Engineer: The target is Pi-hexatoxin-Hi1a, a disulfide-rich venom peptide from the funnel-web spider Hadronyche infensa.

Target sequence: NECIRKWLSCVDRKNDCCEGLECYKRRHSFEVCVPIPGFCLVKWKQCDGRERDCCAGLECWKRSGNKSSVCAPIT

Starting binder: MEFKEILKLFRSPKMDPAEVQRNFFNYFQNLAKSISEEQSDRLGRIFFFIMIGLYDLDEMKKSGKVSKAMIEQFESMIENKFEKFERLLKKFLN

Where does the binder sit?

Analyst: Its helices cover a hydrophobic patch formed by the target's Trp7, Tyr24, Phe30, Val32 and Val34, with charged side chains and loop backbone around it. All structures and binding changes here are computed predictions, not measurements. Mutations are always in the binder, and the residues they contact are the target's.

Engineer: Evaluate Phe25Glu with Arg45Ile. Phe25 rests on target Ser9, Phe30 and Val32. Arg45 lies against Trp7 and hydrogen-bonds to the backbone of Arg52, Cys54, Cys55 and Leu58.

Analyst: It probably falls far short of the start. No reliable complex emerges. Putting charge on a greasy surface and removing hydrogen-bond donors could each be responsible.

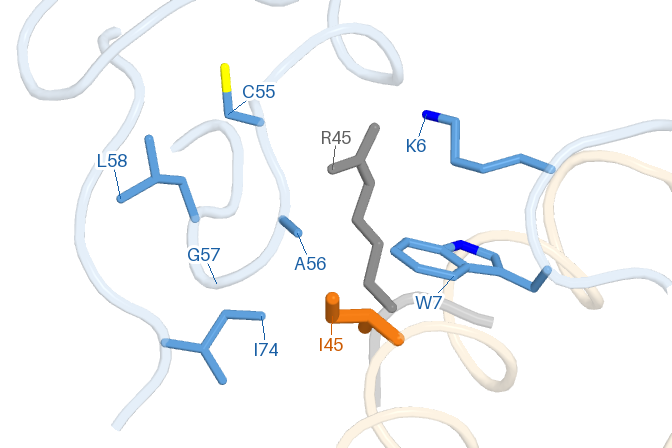
Arg45Ile near target Lys6, Trp7, Cys55 and Leu58, with the old side chain gray, the new one orange and target residues blue. The close-ups each come from a single predicted structure, whose polar contacts are dashed; the text follows the consensus of the predictions, so the two can differ.

Engineer: Give me a call on Phe28Glu with Lys84His. Phe28 touches target Trp7, and Lys84 forms a salt bridge with target Glu59.

Analyst: Cut; predicted binding is much worse, with no dependable placement. Glutamate is a poor partner for an indole face, and mostly neutral histidine probably cannot replace lysine's charge.

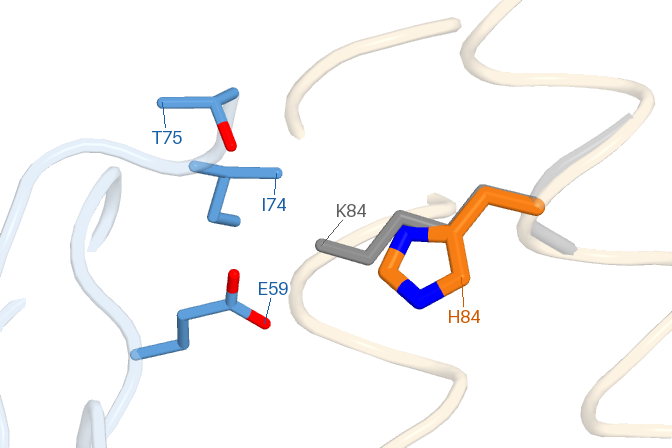
Lys84His, overlaid on the earlier design's pose, near target Glu59, Ile74 and Thr75.

Engineer: Would Gly44Trp, Phe48Ile and Ile52Glu strengthen the grip? Gly44 grazes target Trp7, Phe48 spans the hydrophobic patch, and Ile52 covers Tyr24 and Phe30.

Analyst: No, the modelled grip weakens sharply and the pose is uncertain. Crowding Trp7 and stripping away hydrophobic cover are both plausible causes.

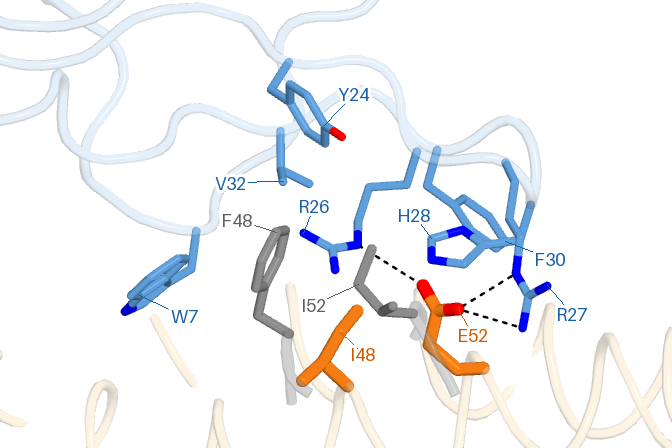
Phe48Ile and Ile52Glu beside target Trp7, Tyr24, Arg26 and Phe30.

Engineer: How do Phe48Met and Ile52Asp compare, replacing those same patch contacts?

Analyst: They probably underperform the start. Met48 retains much of the patch but misses target Val34 and Ala56, while Asp52 trades its packing for a salt bridge to Arg26. That bridge apparently cannot repay the lost coverage.

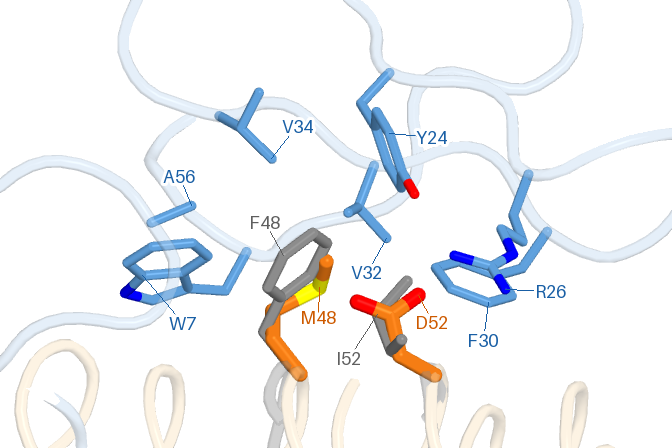
Phe48Met and Ile52Asp among target Trp7, Tyr24, Arg26 and Phe30.

Engineer: Keep or cut Gln29Arg, Glu37Asp and Lys84Phe? Gln29 hydrogen-bonds to the backbone of target Trp7 and Ser9, Glu37 touches Arg5, and Lys84 pairs with Glu59.

Analyst: Cut; computed binding drops steeply, with no trustworthy pose. Arginine may not fit where the amide sits, and phenylalanine cannot form a salt bridge.

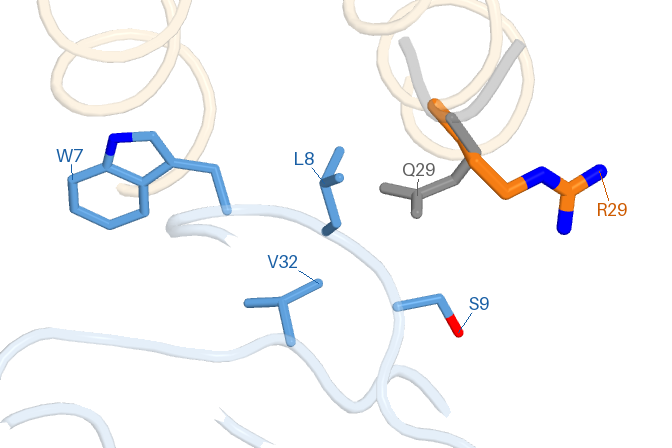
Gln29Arg near target Trp7, Leu8, Ser9 and Val32.

Engineer: Would Tyr55Ser with Asp58Met tighten binding? Tyr55 leans on target Arg26 and Ser29, while Asp58 has no stable contact.

Analyst: Yes, binding is predicted to strengthen, and this becomes the working design. Ser55 still touches Arg26 and hydrogen-bonds to Ser29, and binder Glu59 now pairs with Arg26. A small polar residue may suit this rim, though Met58 could help without touching the target.

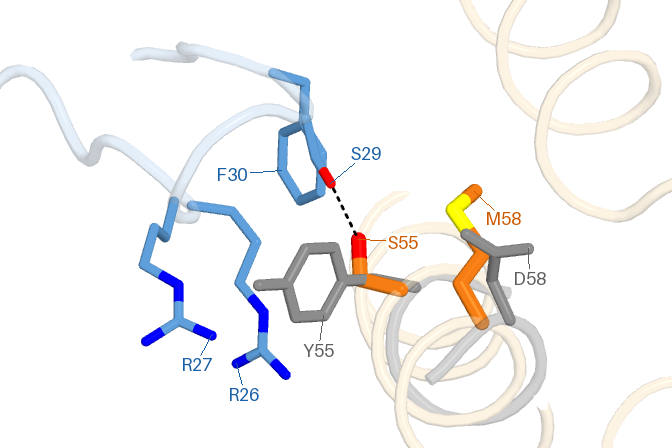
Tyr55Ser and Asp58Met, with target Arg26, Arg27 and Ser29.

Engineer: Evaluate Phe28Leu with Phe48His. Both original rings touch target Trp7, and Phe48 reaches across the patch.

Analyst: It probably does far worse than the working design. Leu28 only brushes Trp7 and Leu8, and His48 retains just Trp7 and Tyr24. A smaller, polar ring seems a poor cover for this surface.

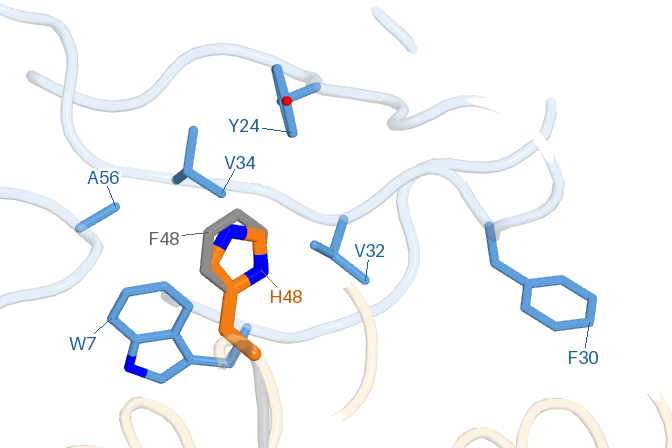
Phe48His facing target Trp7, Tyr24, Phe30 and Val32.

Engineer: What is your call on Arg45Ile with Ser55Asp? Arg45 bonds to the target's loop backbone, and Ser55 to Ser29.

Analyst: Cut; expected binding is far weaker. Asp55 gains salt bridges to target Arg26 and Arg27, but Ile45 makes no backbone hydrogen bonds, and binder Asp41 loses its bonds to Lys6 and the Trp7 side chain. That lost network probably outweighs the new charge pairs.

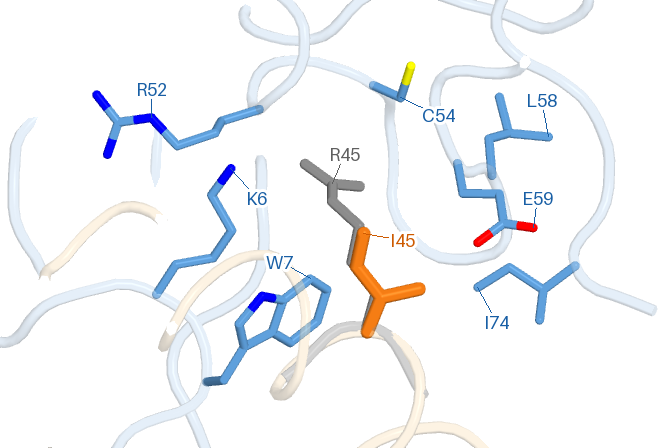
Arg45Ile among target Trp7, Arg52, Cys54 and Leu58.

Engineer: Would Phe28Ile, Ser40Tyr and Gly44Trp improve the hold? Phe28 lies on target Trp7, which Ser40 and Gly44 only skim.

Analyst: No, the predicted hold is much weaker, and no credible pose appears. Large rings may leave too little room for Trp7, though losing Phe28 could matter too.

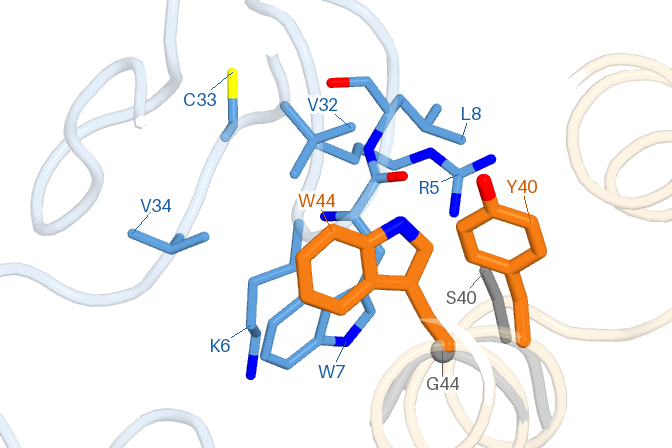
Gly44Trp and Ser40Tyr, overlaid on the earlier design's pose, near target Arg5, Lys6, Trp7 and Leu8.

Engineer: Assess Ala18Phe, Glu38Asp and Lys84Arg. Ala18 has no lasting contact, Glu38 hardly reaches target Arg52, and Lys84 pairs with target Glu59.

Analyst: This candidate probably outperforms the working design, and it takes over. Asp38 forms a salt bridge with Arg52, Arg84 preserves the one to Glu59, and Phe18 makes no steady contact. Better charge pairing is a plausible reason, but no single mutation can take the credit.

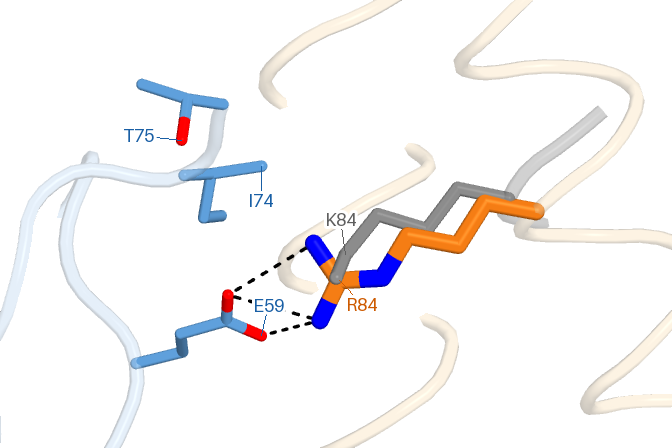
Lys84Arg beside target Glu59, Ile74 and Thr75.

Engineer: Keep or cut Glu59Asp, Lys61Ile and Lys62Glu? None of these binder positions currently holds a steady contact.

Analyst: Cut; modelled binding worsens greatly. Asp59 and Glu62 hydrogen-bond to target His28, and Glu62 pairs with Arg27, while binder Phe28 loses Leu8 and Glu37 loses Arg52. These shifts don't explain so large a drop.

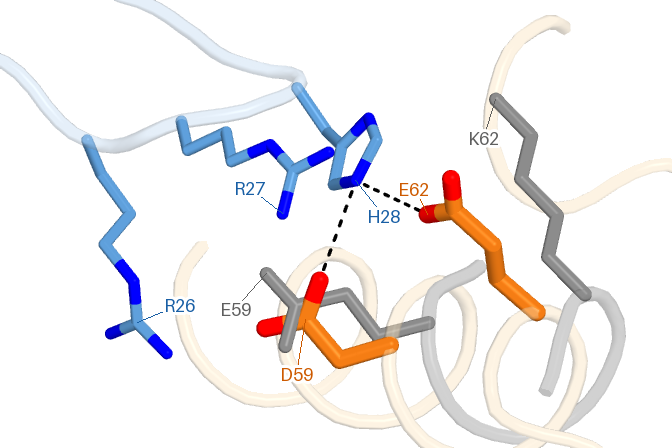
Glu59Asp and Lys62Glu near target Arg26, Arg27 and His28.

Engineer: Would Ala32Glu with Arg45Lys strengthen binding? Ala32 grazes target Leu8, and Arg45 bonds to the loop backbone.

Analyst: No, it is expected to weaken considerably. Glu32 pairs with target Arg5, but Lys45 only touches Trp7. Charge alone seems insufficient at 45, since lysine lacks arginine's broad fan of hydrogen-bond donors.

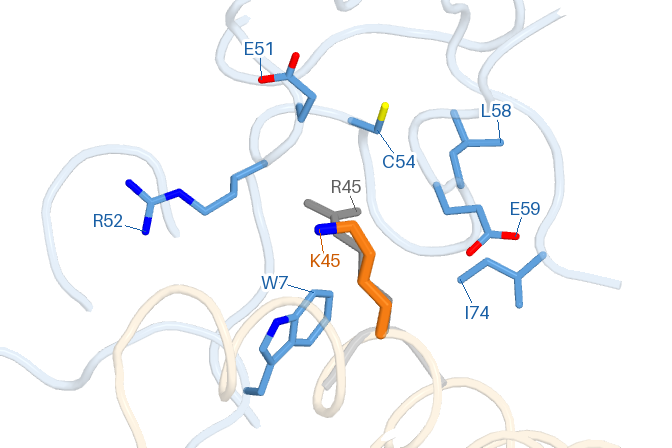
Arg45Lys near target Trp7, Arg52, Cys54 and Leu58.

Engineer: Evaluate Asp16Lys with Lys62Glu. Neither original residue steadily touches the target.

Analyst: It probably underperforms the working design. Neither replacement makes steady contact either. Binder Gln21 loses its bond to target Ser29 while binder Glu59 regains Arg26, so the cause is unclear.

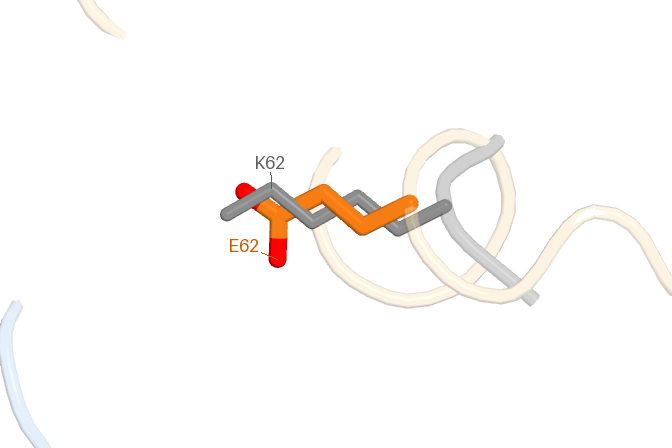
Lys62Glu, with no target residue close enough to be drawn.

Engineer: Give me a call on Asp41Glu, Arg45Tyr and Phe48Leu. Asp41 bonds to target Lys6 and Trp7, Arg45 holds the loop, and Phe48 covers the patch.

Analyst: Cut; predicted binding falls a long way. Glu41 keeps only its backbone bond to Trp7, Tyr45 makes part of arginine's network, and Leu48 reaches just Trp7 and Phe30. The losses probably compound.

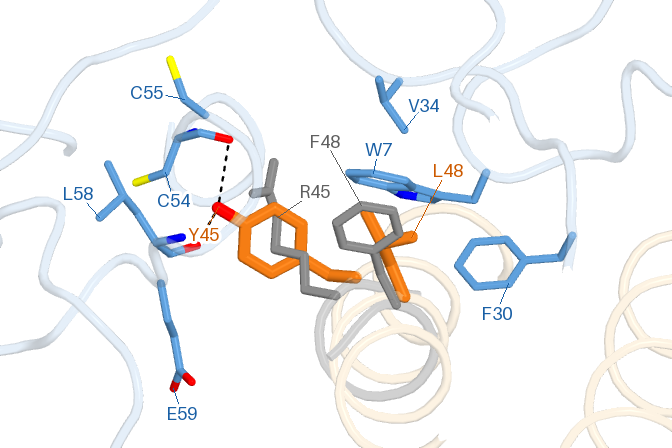
Arg45Tyr and Phe48Leu against target Trp7, Phe30, Cys54 and Leu58.

Engineer: Would Ile52Asn, Glu59Asp and Glu79Leu tighten the grip? Ile52 touches target Tyr24, Arg26 and Phe30; the others have no stable partner.

Analyst: No, computed binding stays roughly level, so the working design stands. Asn52 touches only Arg26, but Asp59 engages Arg27 and His28, and binder Phe18 and Gln21 meet Phe30. Those gains may offset the lost packing.

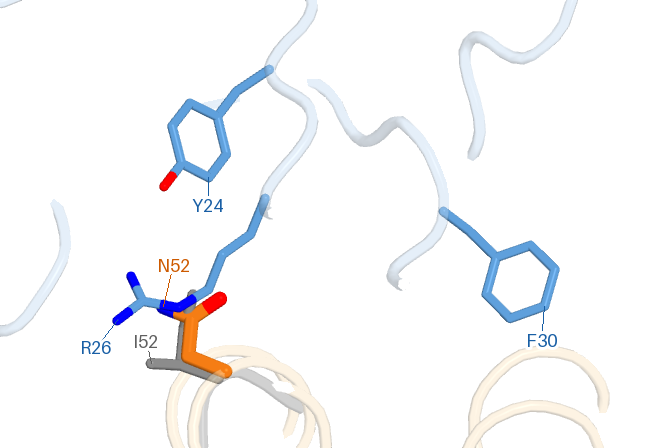
Ile52Asn beside target Tyr24, Arg26 and Phe30.

Engineer: How do Ser40Gln and Phe49Ala compare? Ser40 skims target Trp7, and Phe49 rests on Ile74.

Analyst: They probably outperform the working design, and both carry forward. Gln40 hydrogen-bonds to the backbone of target Lys6, and Ala49 still touches Ile74. The longer polar side chain may help, and the ring at 49 looks dispensable.

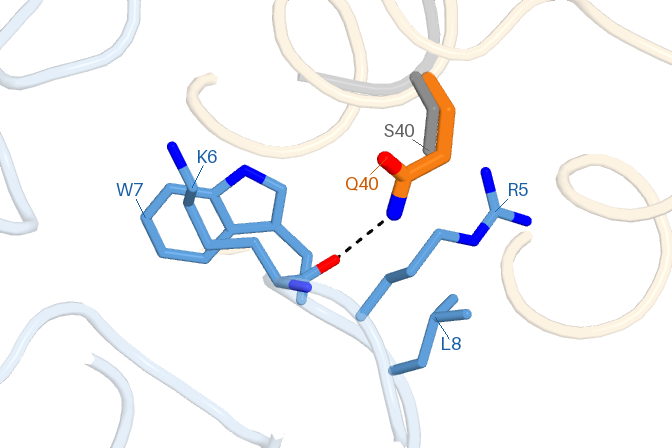
Ser40Gln near target Arg5, Lys6, Trp7 and Leu8.

Engineer: Keep or cut Gln40Asn with Phe48Val? Gln40 bonds to target Lys6, and Phe48 spans the patch.

Analyst: Cut; modelled binding is far poorer. Asn40 preserves the bond, but Val48 reaches only Trp7, and binder Ile52 loses Tyr24 and Phe30. That points toward valine being too small.

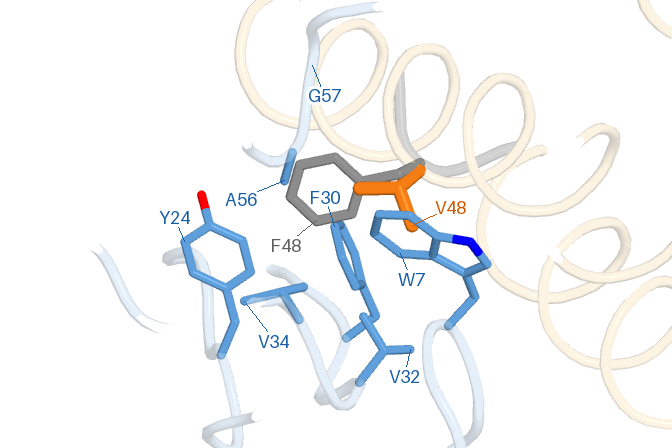
Gln40Asn is not drawn in this view of Phe48Val facing target Trp7, Tyr24, Phe30 and Val32.

Engineer: Would Phe25Val, Arg45Tyr and Ile46Leu strengthen the hold? Phe25 covers target Ser9, Phe30 and Val32, Arg45 bonds to the loop, and Ile46 grazes Ile74.

Analyst: No, the predicted hold weakens greatly. Val25 loses steady contact, Tyr45 misses the backbone bonds to Cys55 and Leu58, and Leu46 changes little. Lost packing and hydrogen bonds probably both contribute.

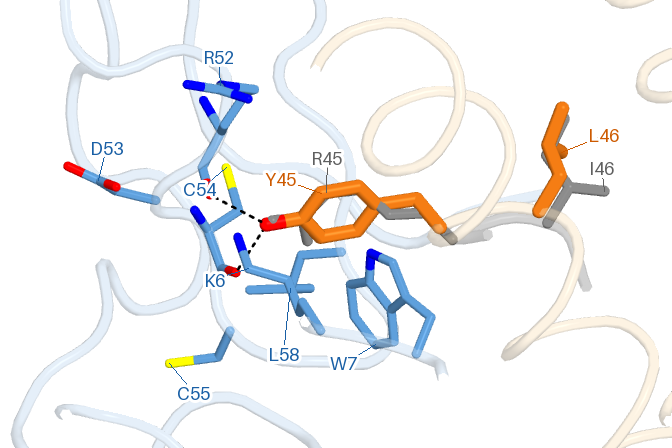
Arg45Tyr and Ile46Leu, with target Trp7, Arg52, Cys54 and Leu58.

Engineer: Which design is best overall?

Analyst: The one carrying Ala18Phe, Glu38Asp, Ser40Gln, Phe49Ala, Tyr55Ser, Asp58Met and Lys84Arg. It is predicted to bind far better than the start, with a confidently modelled interface.

Final sequence: MEFKEILKLFRSPKMDPFEVQRNFFNYFQNLAKSISEDQQDRLGRIFFAIMIGLSDLMEMKKSGKVSKAMIEQFESMIENKFERFERLLKKFLN

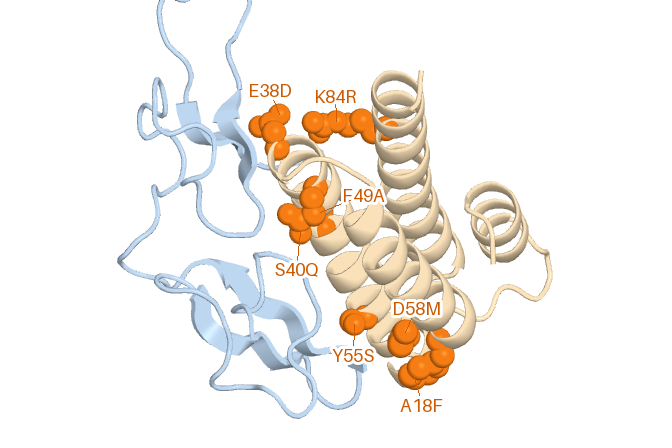
The final complex, with the target pale blue, the binder pale orange and side chains that differ from the start as orange spheres.

Engineer: What does this target want from a binder?

Analyst: The predictions favor large aromatics at binder positions 25, 28 and 48 over the patch around target Trp7 and Phe30. They favor arginine at 45 to hydrogen-bond the loop backbone, with Gln29 and Asp41 holding the stretch around Trp7. Position 52 seems more forgiving.

At the rim, they favor acidic Asp38 facing target Arg52, basic Arg84 facing target Glu59, and polar Gln40 and Ser55, while alanine suffices at 49. Mutations always come in groups here, so each preference is an inference.

The predictions argue against shrinking the central aromatics or making them polar, replacing Arg45, putting a bulky ring at 44, and giving up central contacts for salt bridges at the edge.